Biochemist: An arginine on one of the target's loops stands out, with two binder helices resting against it. The target is an unannotated protein from Actinomycetota, possibly a single domain of it, and its partner is a 69-residue minibinder.

The target reads: MHDFYIMCFMSSFLESSEDLPSWTFFSNHAHVLVCVAKQPDMRLGDIARRVGIRERTVHRIIQDLSESGYITILKDGRNNVYEVNLNRPLRHPLESDHDIRAVISPLLKKSKSS

The starting binder reads: SRAREIYADYAKNPDLFGADVASLIVEDMREEGVSPEEIREVAREMARVHGADNPELYEAIMELAESVQ

Predicted starting complex, target first:
């Protein structure tokens, strides 16, 4: 029996939890970046749902990405819209010969050749 | 105050400040036990500061403020 406390809206939780892996090759910073690269006007709540983290954590990650120059934040009325800067180097010394483009571009392309 | 500490924490980068961030701040204040009256007061200030050049954002935050409690 599922201990699904009644949160009809809470089924937006990742409590189809059996599908979320215990670890991934990419950090949640990369996951957030992929979300906004695919949909620049994505709302914080939707990002949180897709990545599987709290909205507050998404906000912190977006702040990190902005402060490091990986995104520029614009306004479209009341809402944030994100512009990804693909020309910034990766941060880790093992990766710094490459731009963030190396991470993001493959993840934006569907695996099937179209 | 605690409410202003919460707000200050989120407002470090004004460029991040959209309507969904304002909602997140209000939720955090509520979770910390800030009174509805103080939440509304701070939210109205958020609207004035962050919506000064953005009427849609101003209106969104004011709607949020007036919906508290």
């Amino acid at each position: 029996m599922h201990d699904f406390y009644i949160m009809c809206f809470m089924s937006s939780f990742l409590e189809s939890s059996e599908d979320l892996p215990s670890w991934t090759f990419f950090s949640n910073h990369a996951h957030v970046l992929v979300c906004v690269a695919k949909q620049p006007d994505m709302r914080l709540g939707d990002i949180a749902r897709r990545v599987g983290i709290r909205e507050r954590t998404v906000h912190r990650i977006i702040q990190d990405l902005s402060e490091s120059g990986y995104i520029t934040i614009l306004k479209d009325g009341r809402n944030n819209v994100y512009e990804v800067n693909l020309n910034r180097p990766l941060r880790h010394p093992l990766e710094s010969d490459h731009d963030i483009r190396a991470v993001i571009s493959p993840l934006l392309k569907k695996s099937k050749s179209s | 105050s605690r409410a202003r500490e919460i707000y200050a924490d989120y407002a470090k980068n004004p460029d991040l400040f959209g309507a969904d961030v304002a909602s997140l701040i209000v939720e955090d204040m509520r979770e910390e036990g800030v009174s509805p009256e103080e939440i509304r007061e701070v939210a109205r200030e958020m609207a004035r500061v962050h919506g000064a050049d953005n009427p849609e954002l101003y209106e969104a935050i004011m709607e949020l403020a007036e919906s508290v409690q």

Structural biologist: Every structure and effect here comes from computational prediction, with nothing measured. Each mutant is compared with the template, the best binder so far, and only a swap that improves on it is kept.

Biochemist: Val21, in the binder's second helix, rests against target His59. Is binding lost with p.Val21Thr?

Structural biologist: No, a gain is predicted, and this becomes the template. Thr21 still meets His59, while binder Leu16 now reaches that histidine and binder Asn13 touches target Gln63. The benefit may come from the neighbouring loop settling closer.

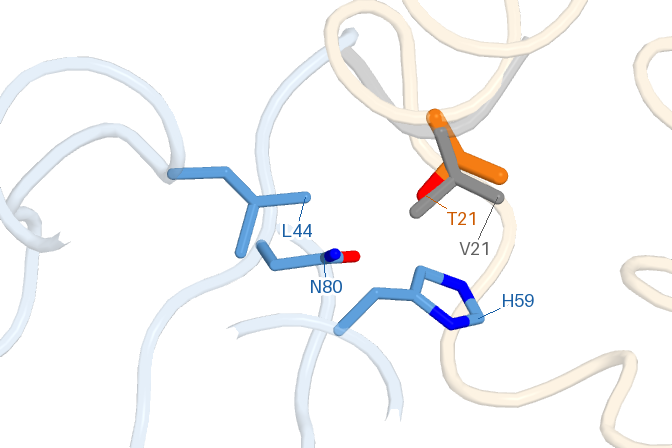
The p.Val21Thr swap, with the old side chain gray, the new one orange, and target Leu44, His59 and Asn80 blue. In every panel, a dashed line is a polar contact in that particular model; the text goes by what most predictions agree on, which may be fewer bonds.

Biochemist: Gly18, in that binder loop, only grazes target Lys75, Arg78 and Asn80. Is binding diminished in the p.Gly18Tyr mutant?

Structural biologist: Yes, greatly, in the model. Tyrosine lies against target Asn79 and Asn80 and hydrogen-bonds to Tyr82, but binder Asn13 leaves target Gln63. The loop probably needs glycine's small size or flexibility.

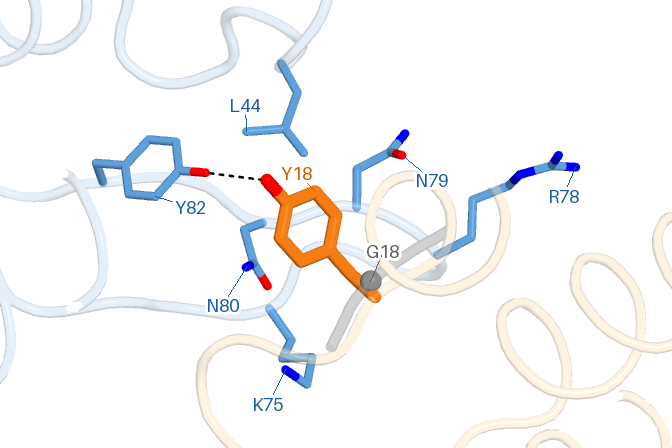
The p.Gly18Tyr swap beside target Arg78, Asn79, Asn80 and Tyr82.

Biochemist: Leu57, in the binder's fourth helix, leans on the target's loop arginine, Arg78. After p.Leu57Pro, how well does it bind?

Structural biologist: Far less well, by prediction. Proline has no stable target contact, and despite new contacts elsewhere, binder Asn54 loses its hydrogen bond to target Gly77. Lacking an amide hydrogen, proline may also distort the helix.

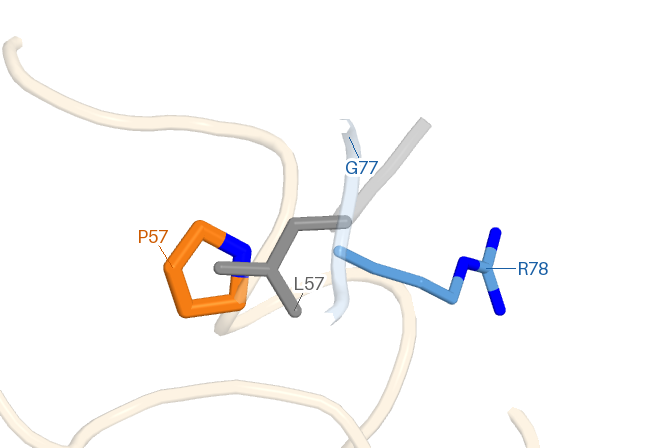
The p.Leu57Pro swap with target Gly77 and Arg78.

Biochemist: Binder Asp20, in the second helix, forms a salt bridge with target Arg43, touches Leu44 and hydrogen-bonds to its backbone. Is binding lost with p.Asp20Val?

Structural biologist: Yes, predicted binding declines steeply. The binder cannot be placed reliably, so its new contacts are unknown. Presumably the trouble is that valine can supply neither polar interaction.

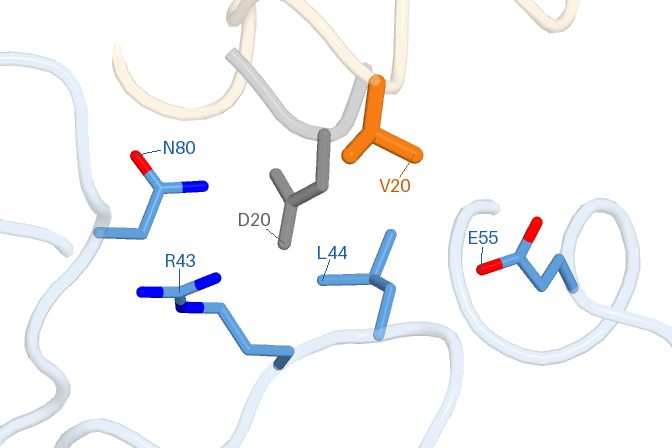
The p.Asp20Val swap with target Arg43 and Leu44.

Biochemist: Along that helix, Leu24 covers target Glu55, Arg56 and His59. Is binding diminished in p.Leu24Glu?

Structural biologist: Yes, it is expected to fall sharply. Of those partners, glutamate keeps only Glu55, bringing two negative charges together. Repulsion and lost packing probably both contribute.

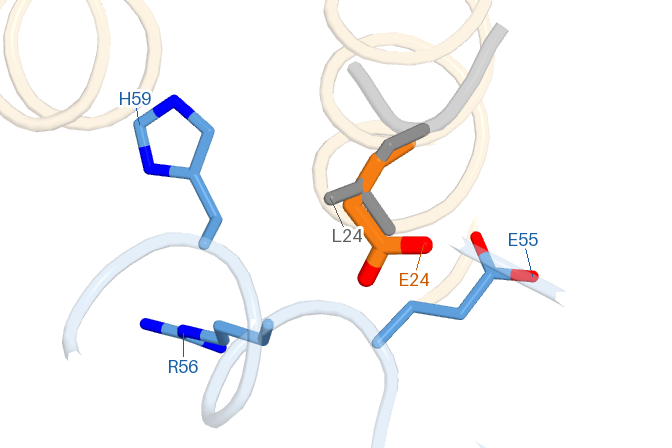
The p.Leu24Glu swap with target Glu55, Arg56 and His59.

Biochemist: Glu63, in the template's fourth helix, just brushes target Arg78. How does binding fare after p.Glu63Val?

Structural biologist: It is predicted to be about as good, so the template stays. Valine makes no lasting target contact, and binder Thr21 gains a hydrogen bond to target His59. This glutamate seems dispensable.

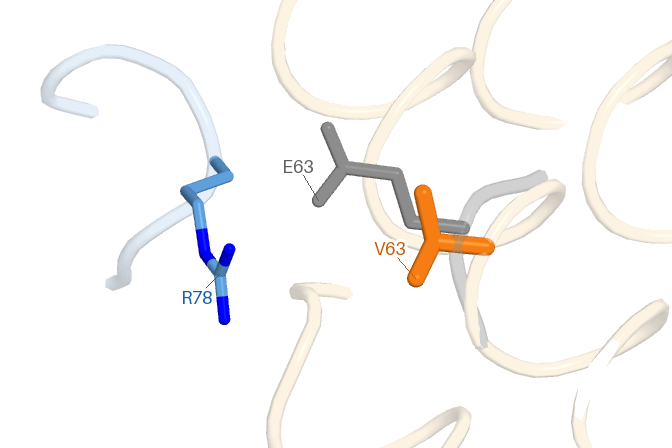
The p.Glu63Val swap with target Arg78.

Biochemist: The binder's loop residue Leu16 nestles among target His59, Ile62, Gln63 and Ile73, its backbone hydrogen-bonded to Asn80. Is binding lost with p.Leu16Trp?

Structural biologist: Yes, computed binding drops a long way. Tryptophan keeps all those partners except Gln63, but binder Asn13 and Thr21 lose their packing on the target. The double ring may be too bulky, nudging its neighbours away.

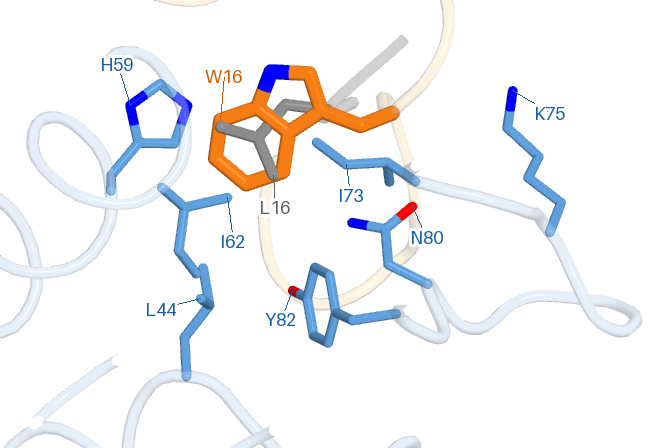
The p.Leu16Trp swap among target His59, Ile62, Ile73 and Asn80.

Biochemist: Back to binder Leu57, against target Arg78. Is binding diminished in p.Leu57Arg?

Structural biologist: Yes, severely, according to the prediction. The new arginine touches target Lys75 and Arg78 and hydrogen-bonds to the backbone of Gly77 and Arg78, while binder Thr21 leaves target His59. Those bonds apparently cannot replace leucine's nonpolar fit, especially with positive charges nearby.

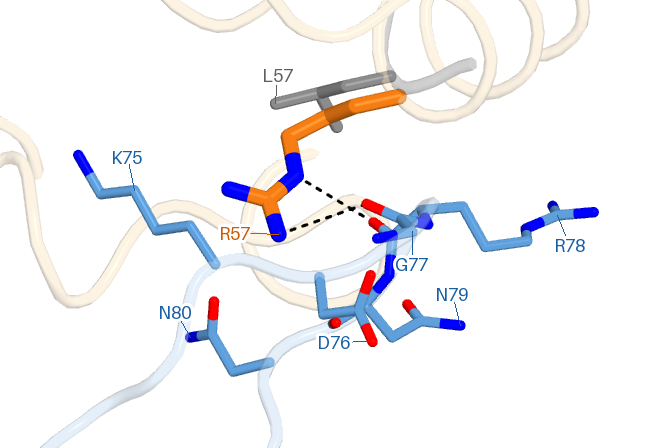
The p.Leu57Arg swap with target Lys75, Gly77 and Arg78.

Biochemist: Asn13, in the binder loop, touches target Gln63. After p.Asn13Leu, how well does it bind?

Structural biologist: Less well, the model suggests. Leucine still touches Gln63, and binder Thr21 adds a hydrogen bond to target His59, so the contacts don't explain the decline.

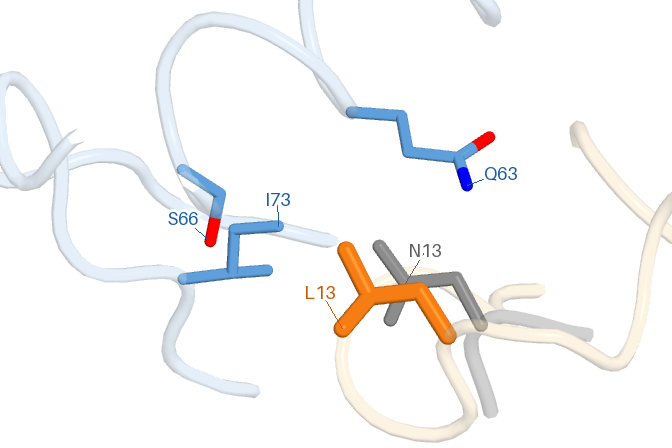
The p.Asn13Leu swap near target Gln63, Ser66 and Ile73.

Biochemist: Is binding lost with p.Leu57Gln, which puts a neutral, polar side chain where leucine meets target Arg78?

Structural biologist: Yes, a large decline is predicted. Glutamine still meets Arg78, but binder Leu16 and Thr21 both leave target His59. Taken with proline and arginine, this suggests leucine's hydrophobic packing helps seat the wider interface.

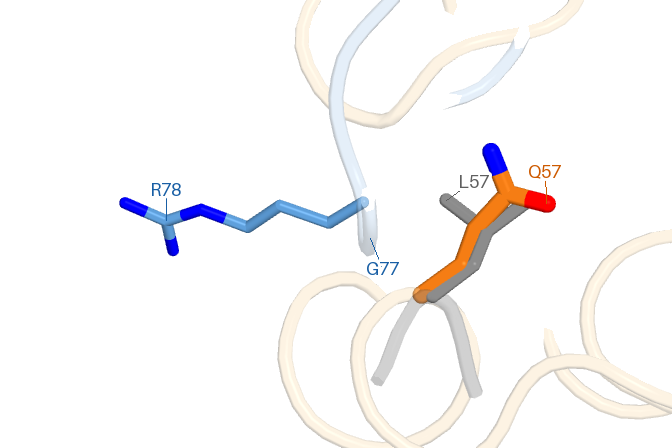
The p.Leu57Gln swap with target Gly77 and Arg78.

Biochemist: Asp15, in the binder loop, hydrogen-bonds through its backbone to target Lys75. Is binding diminished in p.Asp15Lys?

Structural biologist: Yes, modelled binding is weaker. The backbone bond survives, so the cost may lie in giving up a negative charge near the target's lysine.

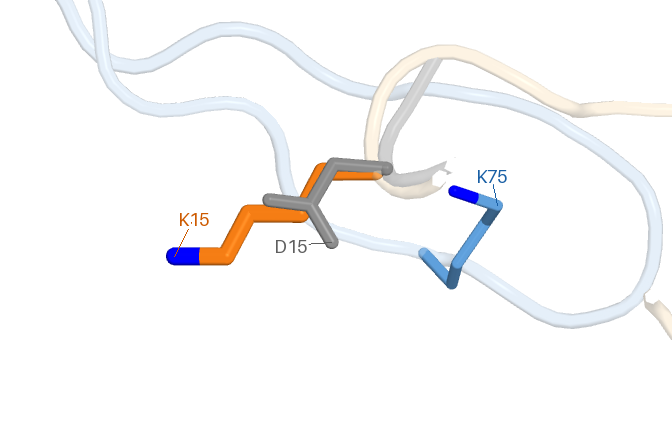
The p.Asp15Lys swap with target Lys75.

Biochemist: In the same loop, Phe17 hardly reaches target Lys75 and Asn80. How well does the p.Phe17Met mutant bind?

Structural biologist: Better, by prediction, so Met17 joins Thr21 in the template. Methionine makes equally scant contact with those residues, leaving the gain unexplained at the interface.

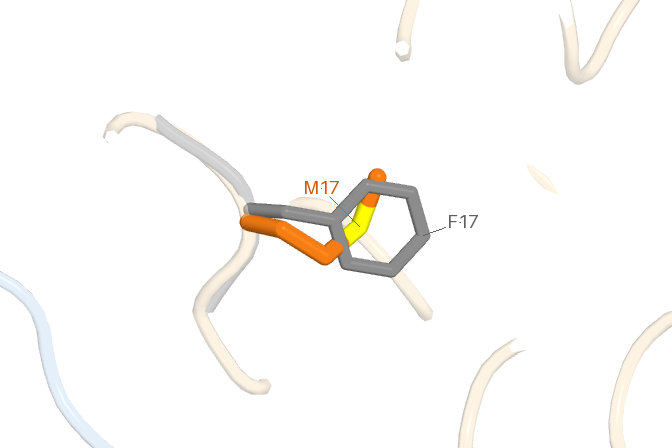
The p.Phe17Met swap, with no target residue near enough to draw.

Biochemist: Binder Asp20 still engages target Arg43 and Leu44. Is binding lost with p.Asp20Ser?

Structural biologist: Yes, expected binding falls heavily. Serine touches Leu44 but makes neither the salt bridge nor the hydrogen bond, and the template's bridge from binder Glu63 to target Arg78 also goes. Together with valine, this points to a need for the carboxylate.

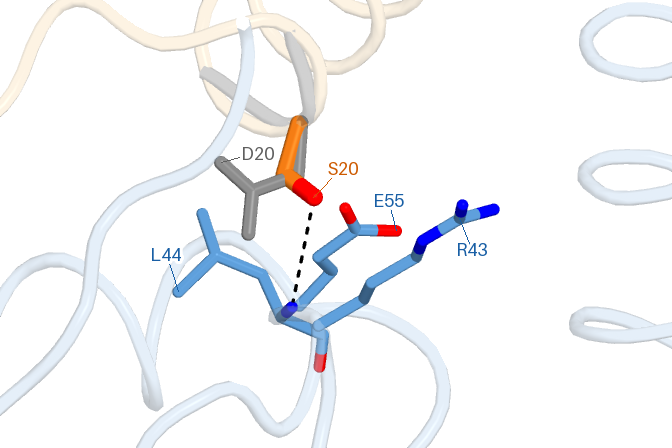
The p.Asp20Ser swap near target Arg43, Leu44 and Glu55, with the old binder overlaid on the new pose.

Biochemist: Glu56, in the binder's fourth helix, lies against target Gly77. Is binding diminished in p.Glu56Asp?

Structural biologist: No, it is essentially unchanged in the model, and the template keeps glutamate. Aspartate touches both Gly77 and Arg78 of the target, so either length of acid seems to fit.

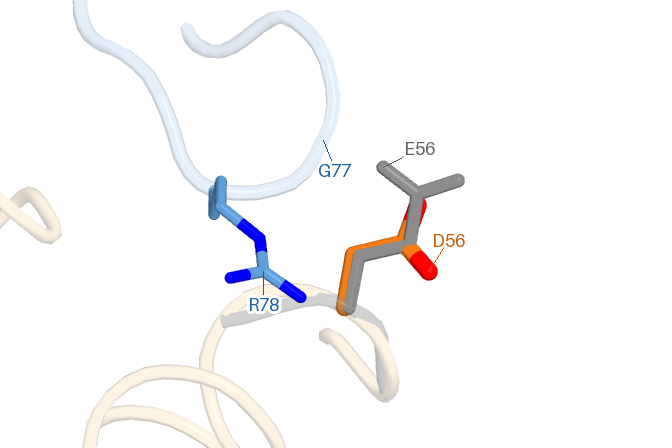
The p.Glu56Asp swap with target Gly77 and Arg78.

Biochemist: Binder Leu16 sits among target His59, Ile62, Gln63 and Ile73. After p.Leu16His, how well does it bind?

Structural biologist: Much less well, as computed. Histidine gains a hydrogen bond to Gln63 but loses contact with His59 and Ile62. A polar ring probably suits this largely hydrophobic pocket poorly.

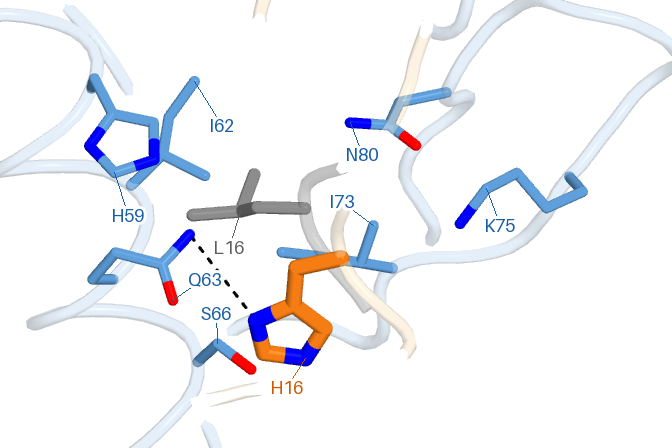
The p.Leu16His swap among target His59, Ile62, Gln63 and Ile73.

Biochemist: Is binding lost with p.Asp15Val, where the binder's backbone bonds to target Lys75?

Structural biologist: Yes, predicted binding declines, though that bond again persists. Since neutral valine and positive lysine both fall short, the aspartate may offer longer-range attraction or help shape the loop.

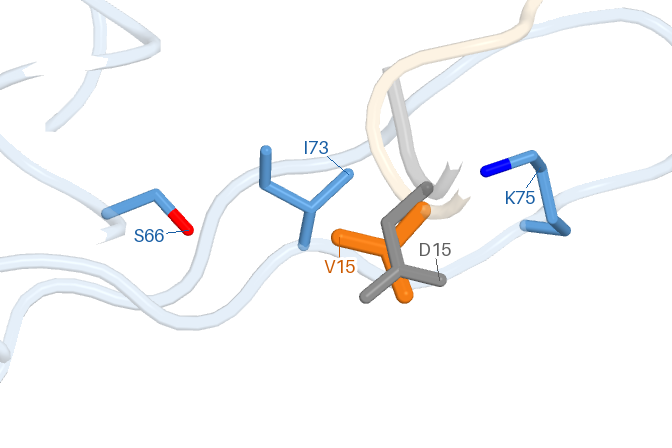
The p.Asp15Val swap near target Ser66, Ile73 and Lys75.

Biochemist: Is binding diminished in p.Leu16Phe, replacing the leucine in the target's His59, Ile62, Gln63 and Ile73 pocket?

Structural biologist: No, it is predicted to be about level, so leucine stays. Phenylalanine gives up Gln63 and the backbone bond to target Asn80, but adds packing against target Leu44, Asn80 and Tyr82. Binder Gly18 and Asp20 now hydrogen-bond to Asn80. The pocket seems to accept a ring smaller than tryptophan's and less polar than histidine's.

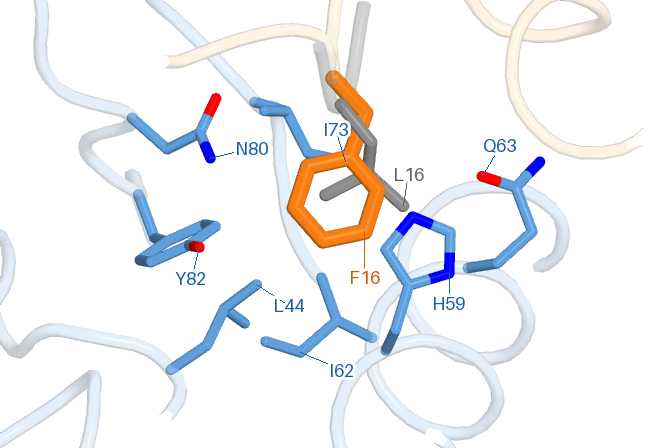
The p.Leu16Phe swap among target Leu44, His59, Ile62, Ile73, Asn80 and Tyr82.

Biochemist: Which mutant comes out best overall?

Structural biologist: It is p.Phe17Met/p.Val21Thr, predicted to bind far better than the starting binder, with a confidently modelled interface.

Its sequence is: SRAREIYADYAKNPDLMGADTASLIVEDMREEGVSPEEIREVAREMARVHGADNPELYEAIMELAESVQ

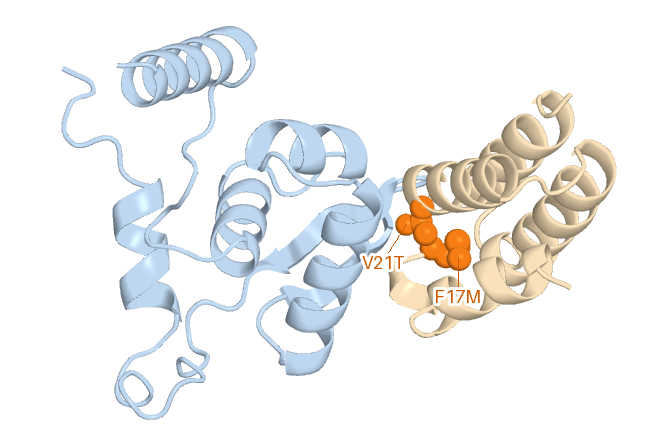
The whole final complex, target pale blue and binder pale orange, with the p.Phe17Met/p.Val21Thr side chains as orange spheres.

Biochemist: So what does this target want from a binder?

Structural biologist: The predictions favor aspartate at binder position 20 for target Arg43 and the Leu44 backbone, and leucine or phenylalanine at 16 for the pocket around target Ile62 and Ile73. They favor leucine at 24, across target Glu55, Arg56 and His59, and at 57, against target Arg78. In support, they prefer binder Asn13, Asp15, Met17, Gly18 and Thr21, while 56 and 63 show some latitude.

They argue against removing the acid at 15 or 20, adding one at 24, bulk at 18, tryptophan or histidine at 16, and proline or polar side chains at 57. In these models, an extra hydrogen bond is a poor trade for a well-fitted hydrophobic side chain.